The target was ChlI, a subunit of bacterial magnesium chelatase.

Target sequence: MISKLRSSALLGVDAFIVEVEVYVSNGLPSFNIVGLPDTAIQESRERVRSALKNAEYHFPMQRITVNLAPADVKKEGPALDLPIAIGVLIANEQMEAIPFKDFIIIGELSLNGSIRPTLRKCS

Starting minibinder sequence: PPIKEILIFGRDEEYRREVERLVRRARELGDERIGAYEVRVVDRPNLTIRDAVETIREVWRAR

Here is the predicted structure of the unmutated complex.
Amino acid sequence: MISKLRSSALLGVDAFIVEVEVYVSNGLPSFNIVGLPDTAIQESRERVRSALKNAEYHFPMQRITVNLAPADVKKEGPALDLPIAIGVLIANEQMEAIPFKDFIIIGELSLNGSIRPTLRKCS
Amino acid sequence: PPIKEILIFGRDEEYRREVERLVRRARELGDERIGAYEVRVVDRPNLTIRDAVETIREVWRAR
Repeated sequence: MISKLRSSALLGVDAFIVEVEVYVSNGLPSFNIVGLPDTAIQESRERVRSALKNAEYHFPMQRITVNLAPADVKKEGPALDLPIAIGVLIANEQMEAIPFKDFIIIGELSLNGSIRPTLRKCS
Repeated sequence: PPIKEILIFGRDEEYRREVERLVRRARELGDERIGAYEVRVVDRPNLTIRDAVETIREVWRAR
């Protein structure tokens, strides 16, 4: 099953649209991100997995591949957590395939399934 | 198809302003994928993935 969503990332001072494609296929369970993810985005795999389980969604025991297009541009930061998670839900048929072509979705996840703003602020 | 909705989940108003500035700059530089759009910030305590899913459905249904 395949889902496609749009998000946004930075390259220097320019913003650009990132297409988040999620493929769920037969095979041994795995969760891979391709398309030049940085370290923070590679860590998104653990945040998305934990967040979906803690929100009581089903996390597929199948091969999951996330492609970040364009593939030859480096993507930075954890703002892709939410579109990746939603893409998994759509590809796993836990959410309707809504036409997302004219939406940009941005969000960062914590391990417990909440959406967190960042930064040092407390209280 | 041009972008019509930008949905930002979190409570960082500074982040919202940064996103709006970058998108406006991209439009000024002629990116055809950036058209007339609205930015929505969803910000409240204990916001979850389920809340985000519901918000997306509400925005889609209102169109």

All structures and binding effects described here were computed rather than measured.

The first candidate carried Thr48Trp, at a binder loop residue that grazed target Gly113, Ser114 and Ile115. The substitution appeared to have little effect on predicted binding, and the starting design remained the parent sequence. The indole lay against target Asn112, Gly113 and Ser114, suggesting that covering this loop offered little reward.

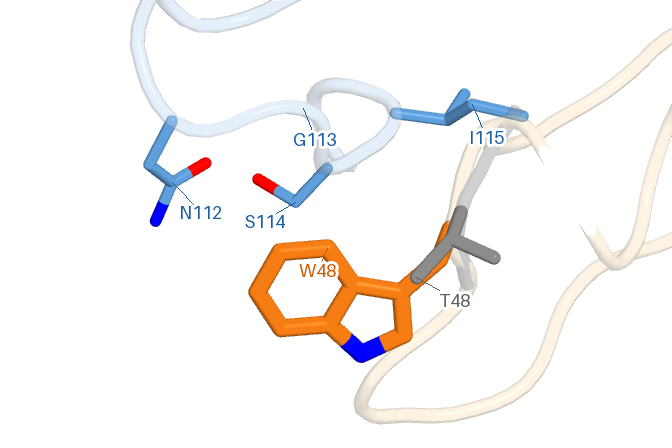
Thr48Trp beside target Asn112 to Ile115, with the old side chain gray, the new one orange and target residues blue. Dashes in these pictures mark polar contacts in a single prediction; a bond that most other predictions lack is treated as absent in the text.

Glu5Ile, Ile6Val and Leu7Arg altered the binder's first strand, which hydrogen-bonded to the backbone of target Asp102, Ile104 and Ile106 and rested against Phe103 and Ile104. Predicted affinity was essentially unaltered, and the set was dropped. Side-chain packing survived although some backbone bonds lapsed, so the strand seemed fairly tolerant.

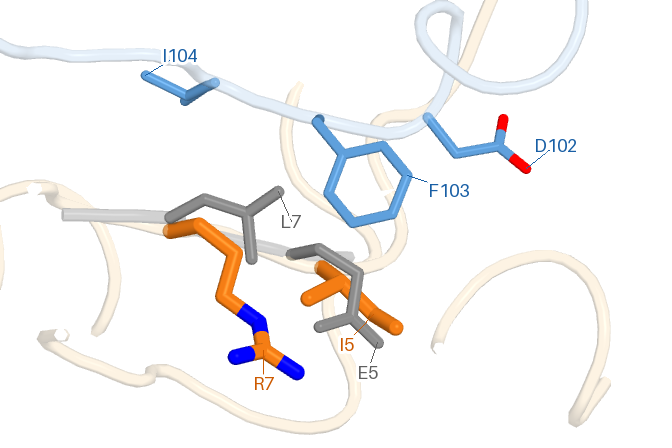
Leu7Arg and Glu5Ile with target Asp102, Phe103 and Ile104.

Ile8Val, Ala52Ile and Ile56Gln replaced residues touching, respectively, target Ile106 (lightly), Leu82, and Phe100 with Ile105. The variant's computed affinity came out behind that of the parent sequence. No reliable bound arrangement emerged, so crowding at position 52 and burial of a polar amide at 56 were only possible explanations.

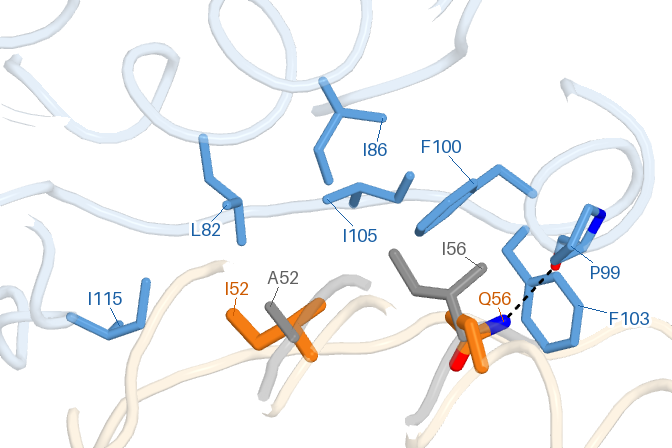
Ile56Gln and Ala52Ile among target Leu82, Ile86, Phe100 and Ile105.

Val53Gly removed a side chain of the binder's second helix that leaned on target Met95. Binding was expected to persist much as before, and valine stayed. Glycine scarcely reached Met95, which suggested that this contact was dispensable.

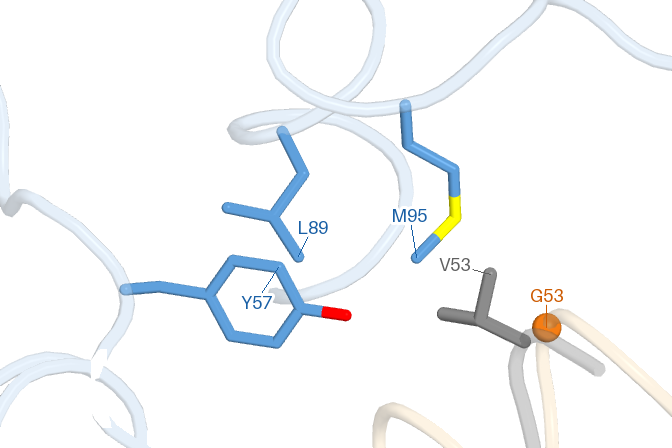
Val53Gly near target Tyr57, Leu89 and Met95.

Ile6Ala shortened a strand residue lying against target Ile104. It produced tighter predicted binding and entered the parent sequence. Alanine still met Ile104, while binder Tyr37 gained hydrogen bonds to target Arg6 and the Lys101 backbone, and binder Pro1 let go of both residues. The smaller side chain may have let the binder settle differently, though the local contacts gave no clear cause.

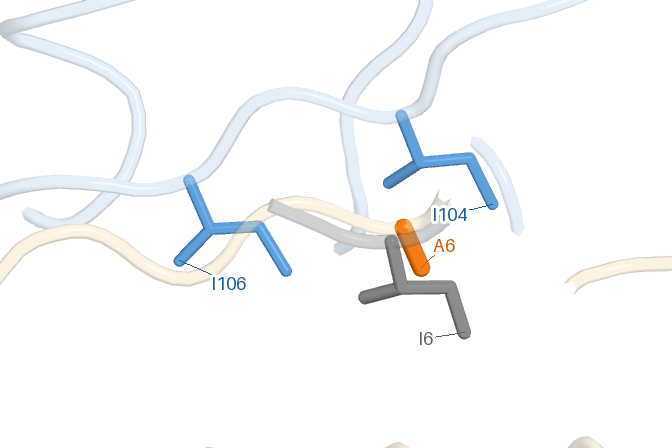
Ile6Ala beside target Ile104 and Ile106.

Ala52Lys lengthened a helix residue that faced target Leu82. It appeared to impair modeled binding and was rejected. Lysine still touched Leu82, but binder Glu5 lost its backbone bond to target Asp102. A long, charged side chain probably suited this nonpolar site poorly.

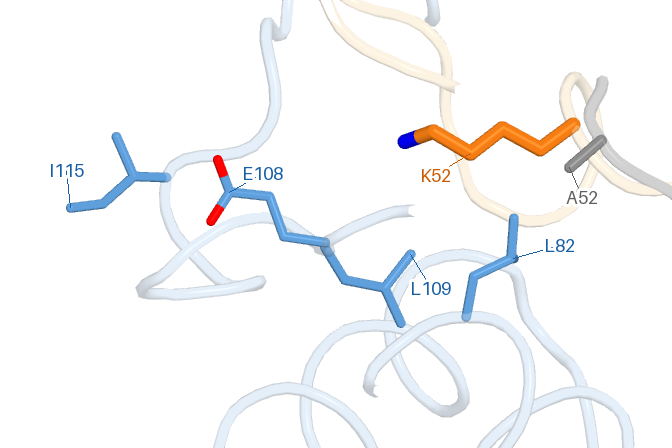
Ala52Lys with target Leu82, Glu108, Leu109 and Ile115.

Ile49Phe changed a helix residue seated among target Ala51, Leu52, Tyr57, Leu109 and Gly113. Predicted affinity improved, and the substitution was kept. The ring preserved the backbone bond to target Gly113 and also reached Leu82, Ala85, Ile86 and Leu89, plausibly filling a hydrophobic pocket more completely.

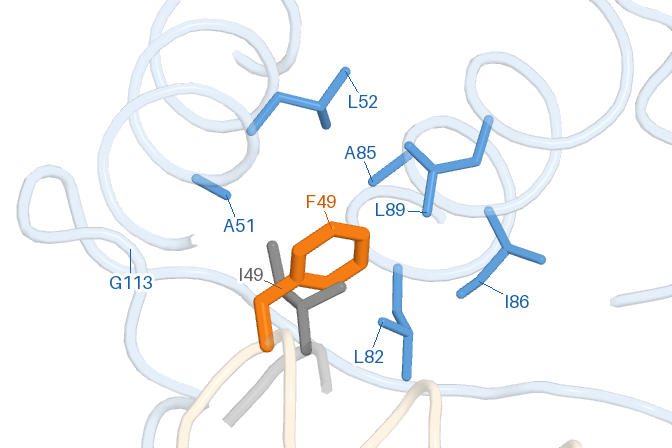
Ile49Phe among target Leu52, Leu82, Ala85, Ile86 and Leu89.

The next candidate combined Arg11Glu, Ile56Val and Trp60Tyr. The arginine had formed a salt bridge with target Glu108, the isoleucine had met Ile86, Phe100 and Ile105, and the tryptophan had covered Ile98 and Pro99. Computed affinity fell behind that of the parent sequence. Binder Glu11 only brushed target Pro117, while valine and tyrosine still found nonpolar partners. Either charge reversal or reduced bulk could have been responsible.

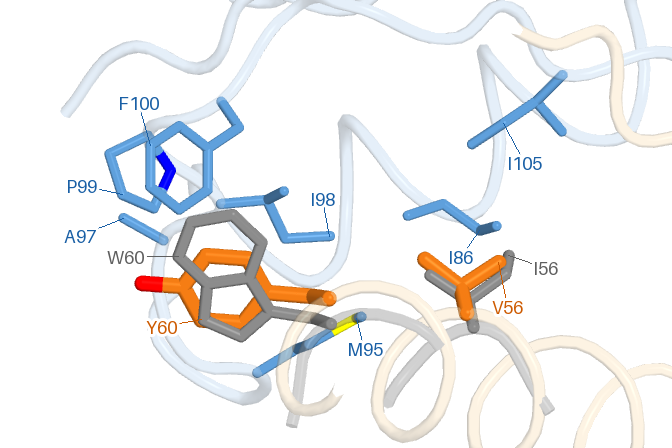
Ile56Val and Trp60Tyr near target Met95, Ile98, Pro99, Phe100 and Ile105.

Gly10Val, Glu18Trp and Ile34Trp enlarged a loop glycine skirting target Ile115 to Pro117, a glutamate engaging Ser8 and Leu10, and an isoleucine against Ile17. With these applied, binding was expected to weaken, and none was kept. Binder Trp34 spread onto target Ser8 and Ile104, but binder Trp18 lacked the hydrogen bond to target Ser8, and the valine found no lasting partner. The added bulk may have fitted poorly.

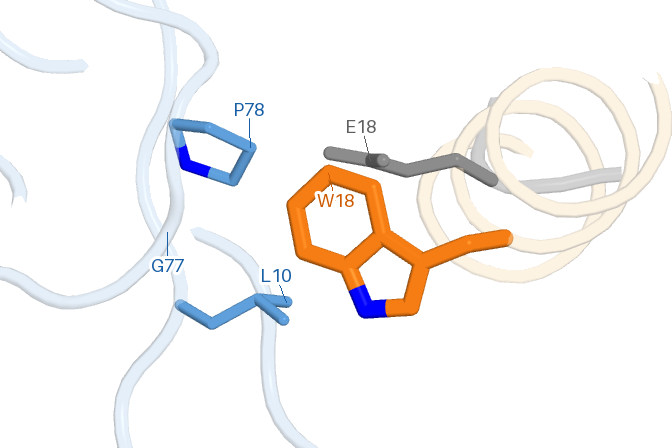
Glu18Trp near target Leu10, Gly77 and Pro78, with the old binder laid onto the new pose.

Thr48Gln returned to the binder residue grazing target Gly113 to Ile115. It produced weaker predicted binding, so threonine remained. Glutamine lay against target Ser114, and the distant backbone bond between binder Lys4 and target Asp102 disappeared. The local contacts did not explain the decline.

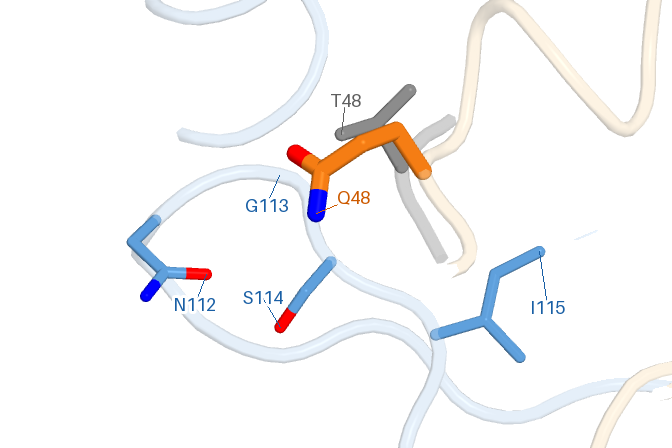
Thr48Gln beside target Asn112 to Ile115.

Tyr15Met and Glu18Ala altered the binder's first helix, where tyrosine had touched target Ala79 and Ile106, and glutamate Ser8 and Leu10. The pair appeared to improve modeled binding and was carried forward. Methionine lay along target Ser8, Ala9, Leu10 and Ile106, alanine met target Ala15, and binder Arg21 gained a salt bridge to target Asp14. Slimmer side chains possibly seated the helix better, but neither was tested alone.

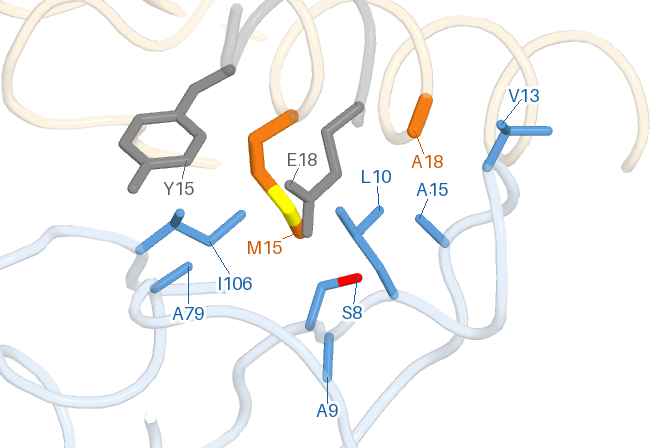
Tyr15Met and Glu18Ala with target Ser8, Leu10, Ala15, Ala79 and Ile106.

Arg33Asp reversed the charge of a binder loop residue that had no persistent partner. Predicted affinity was about the same, and the parent sequence stood. Aspartate formed a salt bridge with target Arg6, but binder Lys4 also came near that arginine, and their repulsion may have offset the gain.

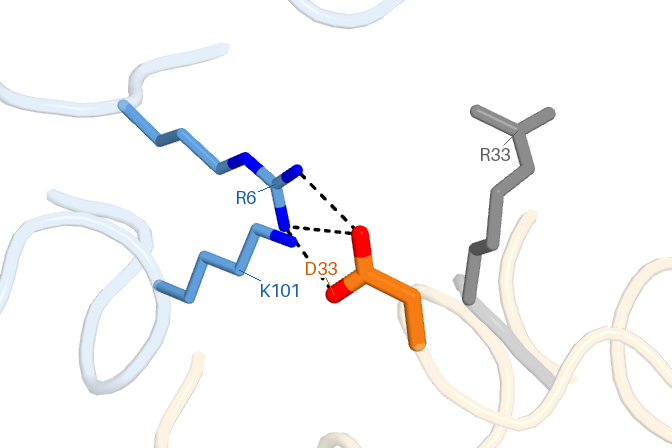
Arg33Asp beside target Arg6 and Lys101.

Arg33Asp was then combined with Ile3Asp and Trp60Met. The isoleucine had scarcely reached target Asp102, whereas the tryptophan had spanned Glu96 to Pro99 and Phe103. This variant came out ahead in computed affinity and became the parent sequence. Binder Asp33 paired with target Arg6 and Lys101, binder Asp3 stayed peripheral, and methionine met target Glu96, Ile98 and Phe103. Better charge matching perhaps helped, although Arg33Asp alone had not sufficed.

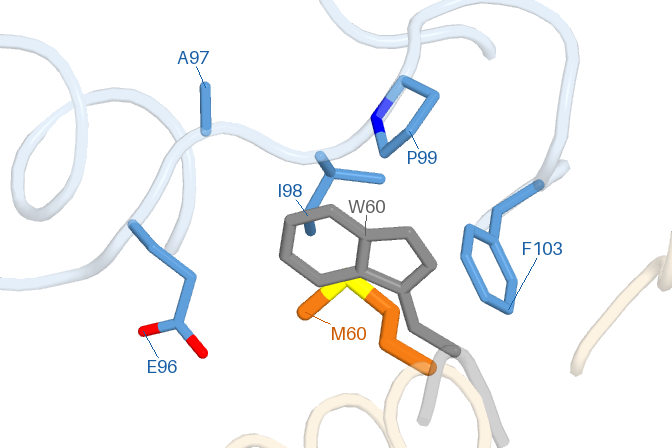
Trp60Met against target Glu96 to Pro99 and Phe103.

Arg21Ala replaced a helix residue that bonded to target Asp14 and the Val13 backbone. Binding was expected to remain about as strong, and arginine was retained. Alanine made no lasting contact, so those polar bonds probably added little, as is common where water competes for them.

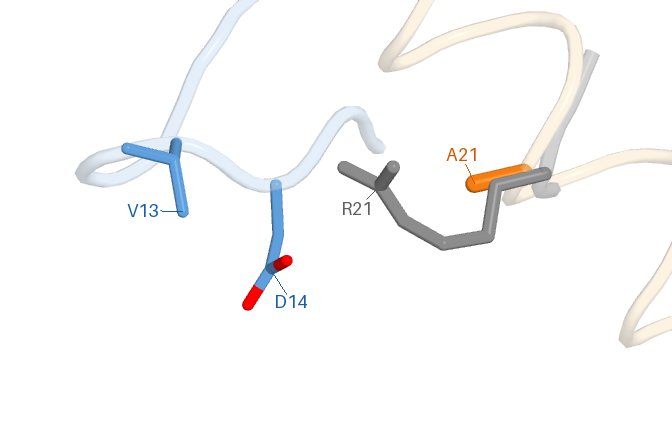
Arg21Ala near target Val13 and Asp14.

Arg11Leu changed a loop residue whose backbone now bonded to that of target Thr118. It left predicted binding essentially unaltered and was not adopted. Leucine merely brushed target Pro117 and Thr118, suggesting that this position contributed little here.

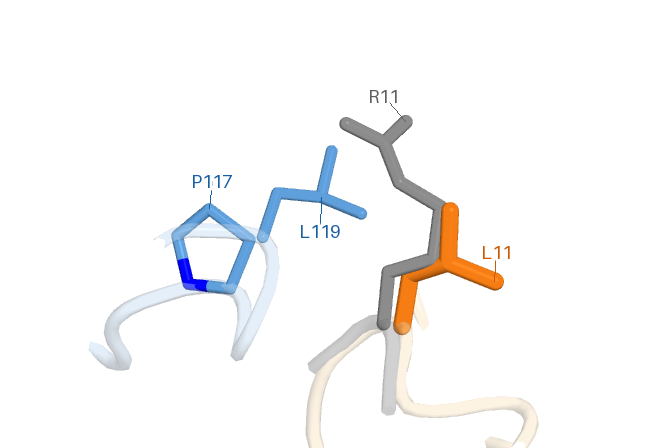
Arg11Leu near target Pro117 and Leu119.

Glu5Gln, Tyr37Asp and Met60Ile came together. The glutamate had paired with the backbone of target Asp102 and Ile104, the tyrosine had engaged Arg6, Lys101, Phe103 and Ile104, and the methionine had met Glu96, Ile98 and Phe103. The set appeared to impair modeled binding and was discarded. Glutamine preserved the pairing and isoleucine kept nonpolar partners, but binder Asp37 disengaged and binder Asp33 lost its salt bridge to target Arg6. Removal of the tyrosine was the likeliest cause, though it was not isolated.

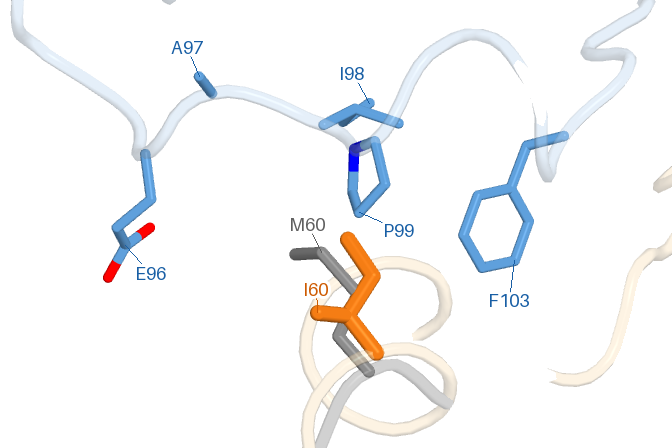
Met60Ile against target Glu96 to Pro99 and Phe103.

Glu5Tyr and Leu47Ile changed residues that bonded to the target backbone, the former at Asp102 and Ile104, the latter at Ile115. Predicted affinity was effectively unchanged, and neither was kept. The bonds persisted, as did packing against target Phe103 and Ile115, presumably because main-chain pairing can accommodate different side chains.

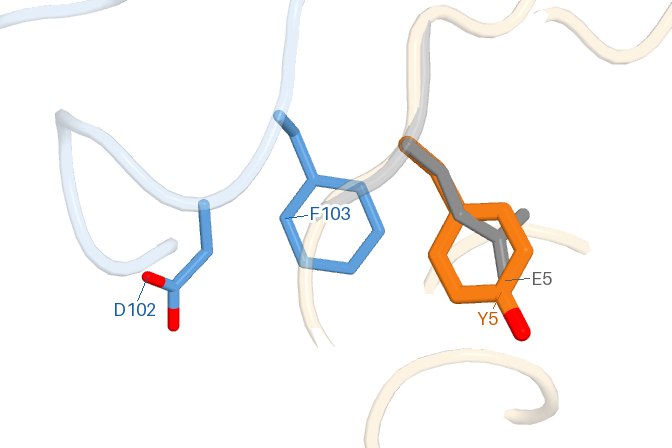
Glu5Tyr beside target Asp102 and Phe103.

Leu7Ile, Phe49Leu and Met60Leu exchanged hydrophobic residues lying, respectively, on target Phe103, in the pocket around Leu52, and across Glu96, Ile98 and Phe103. Computed affinity came out about even with the parent sequence, which was retained. Binder Leu49 reached only target Leu52, Tyr57 and Ala85 but kept the Gly113 backbone bond, and the other new residues still met Phe103. An aromatic ring thus seemed inessential, at least in this combination.

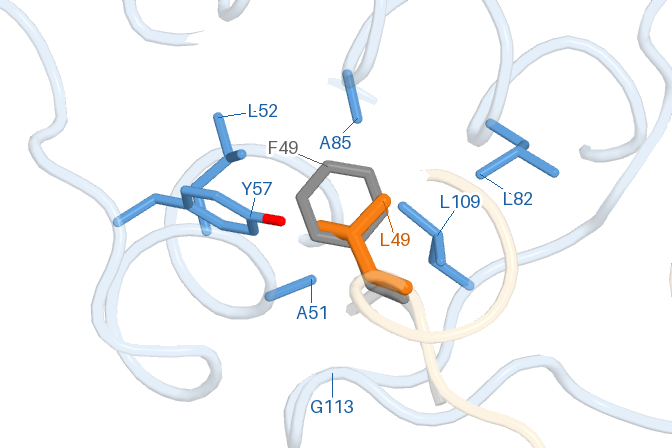
Phe49Leu among target Leu52, Tyr57, Leu82, Ala85 and Leu109.

Ala6Ile, Arg11Asp and Met60Val altered residues contacting target Ile104, Thr118 and the patch around Ile98, respectively. They produced no clear change in predicted binding and were not adopted. Isoleucine met target Ile104, aspartate had no stable partner, and valine touched target Pro99 and Phe103. The earlier advantage of binder Ala6 may have depended on context, or been masked here.

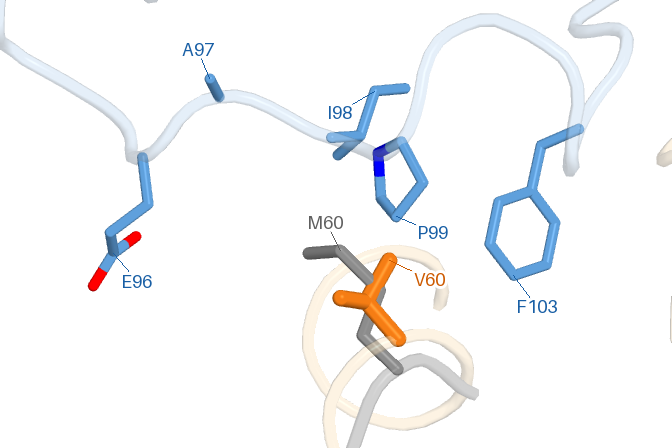
Met60Val against target Glu96 to Pro99 and Phe103.

The best design of the series carried Ile3Asp, Ile6Ala, Tyr15Met, Glu18Ala, Arg33Asp, Ile49Phe and Trp60Met. Its predicted binding was far better than that of the starting design, and its interface was modeled with confidence.

Final sequence: PPDKEALIFGRDEEMRRAVERLVRRARELGDEDIGAYEVRVVDRPNLTFRDAVETIREVMRAR

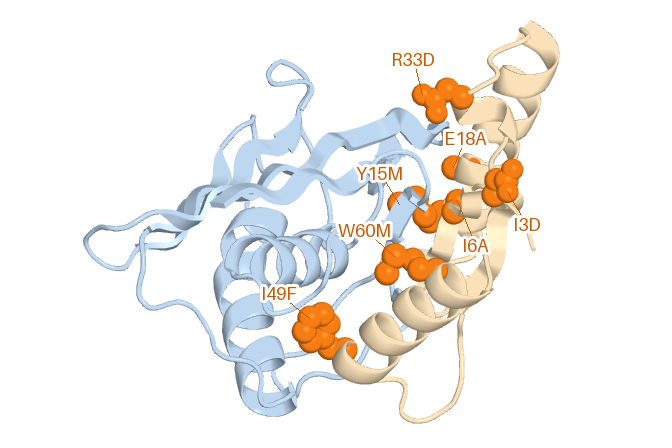
The final complex, with the target pale blue, the binder pale orange and side chains that differ from the start as orange spheres.

The predictions favored a binder that paired its strand, residues 5 to 9, with the backbone of target Asp102 to Ile106 and laid a helix over the neighboring hydrophobic surface. Binder positions 47 and 49 added backbone bonds to target Ile115 and Gly113. Position 49 called for a large nonpolar side chain: phenylalanine surpassed isoleucine, and leucine was tolerated in combination. Alanine served at binder positions 6 and 52, isoleucine at 56, and several nonpolar residues at 60. Binder Met15 with Ala18 suited the surface around target Leu10 and Ala15, while binder Asp33 and Tyr37 complemented target Arg6 and Lys101, although the aspartate was favored only alongside Ile3Asp and Trp60Met.

The predictions disfavored lysine at binder position 52 and glutamine at 48. They also disfavored combinations that shrank position 56 or made it polar, enlarged positions 10, 18 and 34, or replaced Tyr37 with aspartate. Adding or removing a peripheral salt bridge by a single substitution made little predicted difference.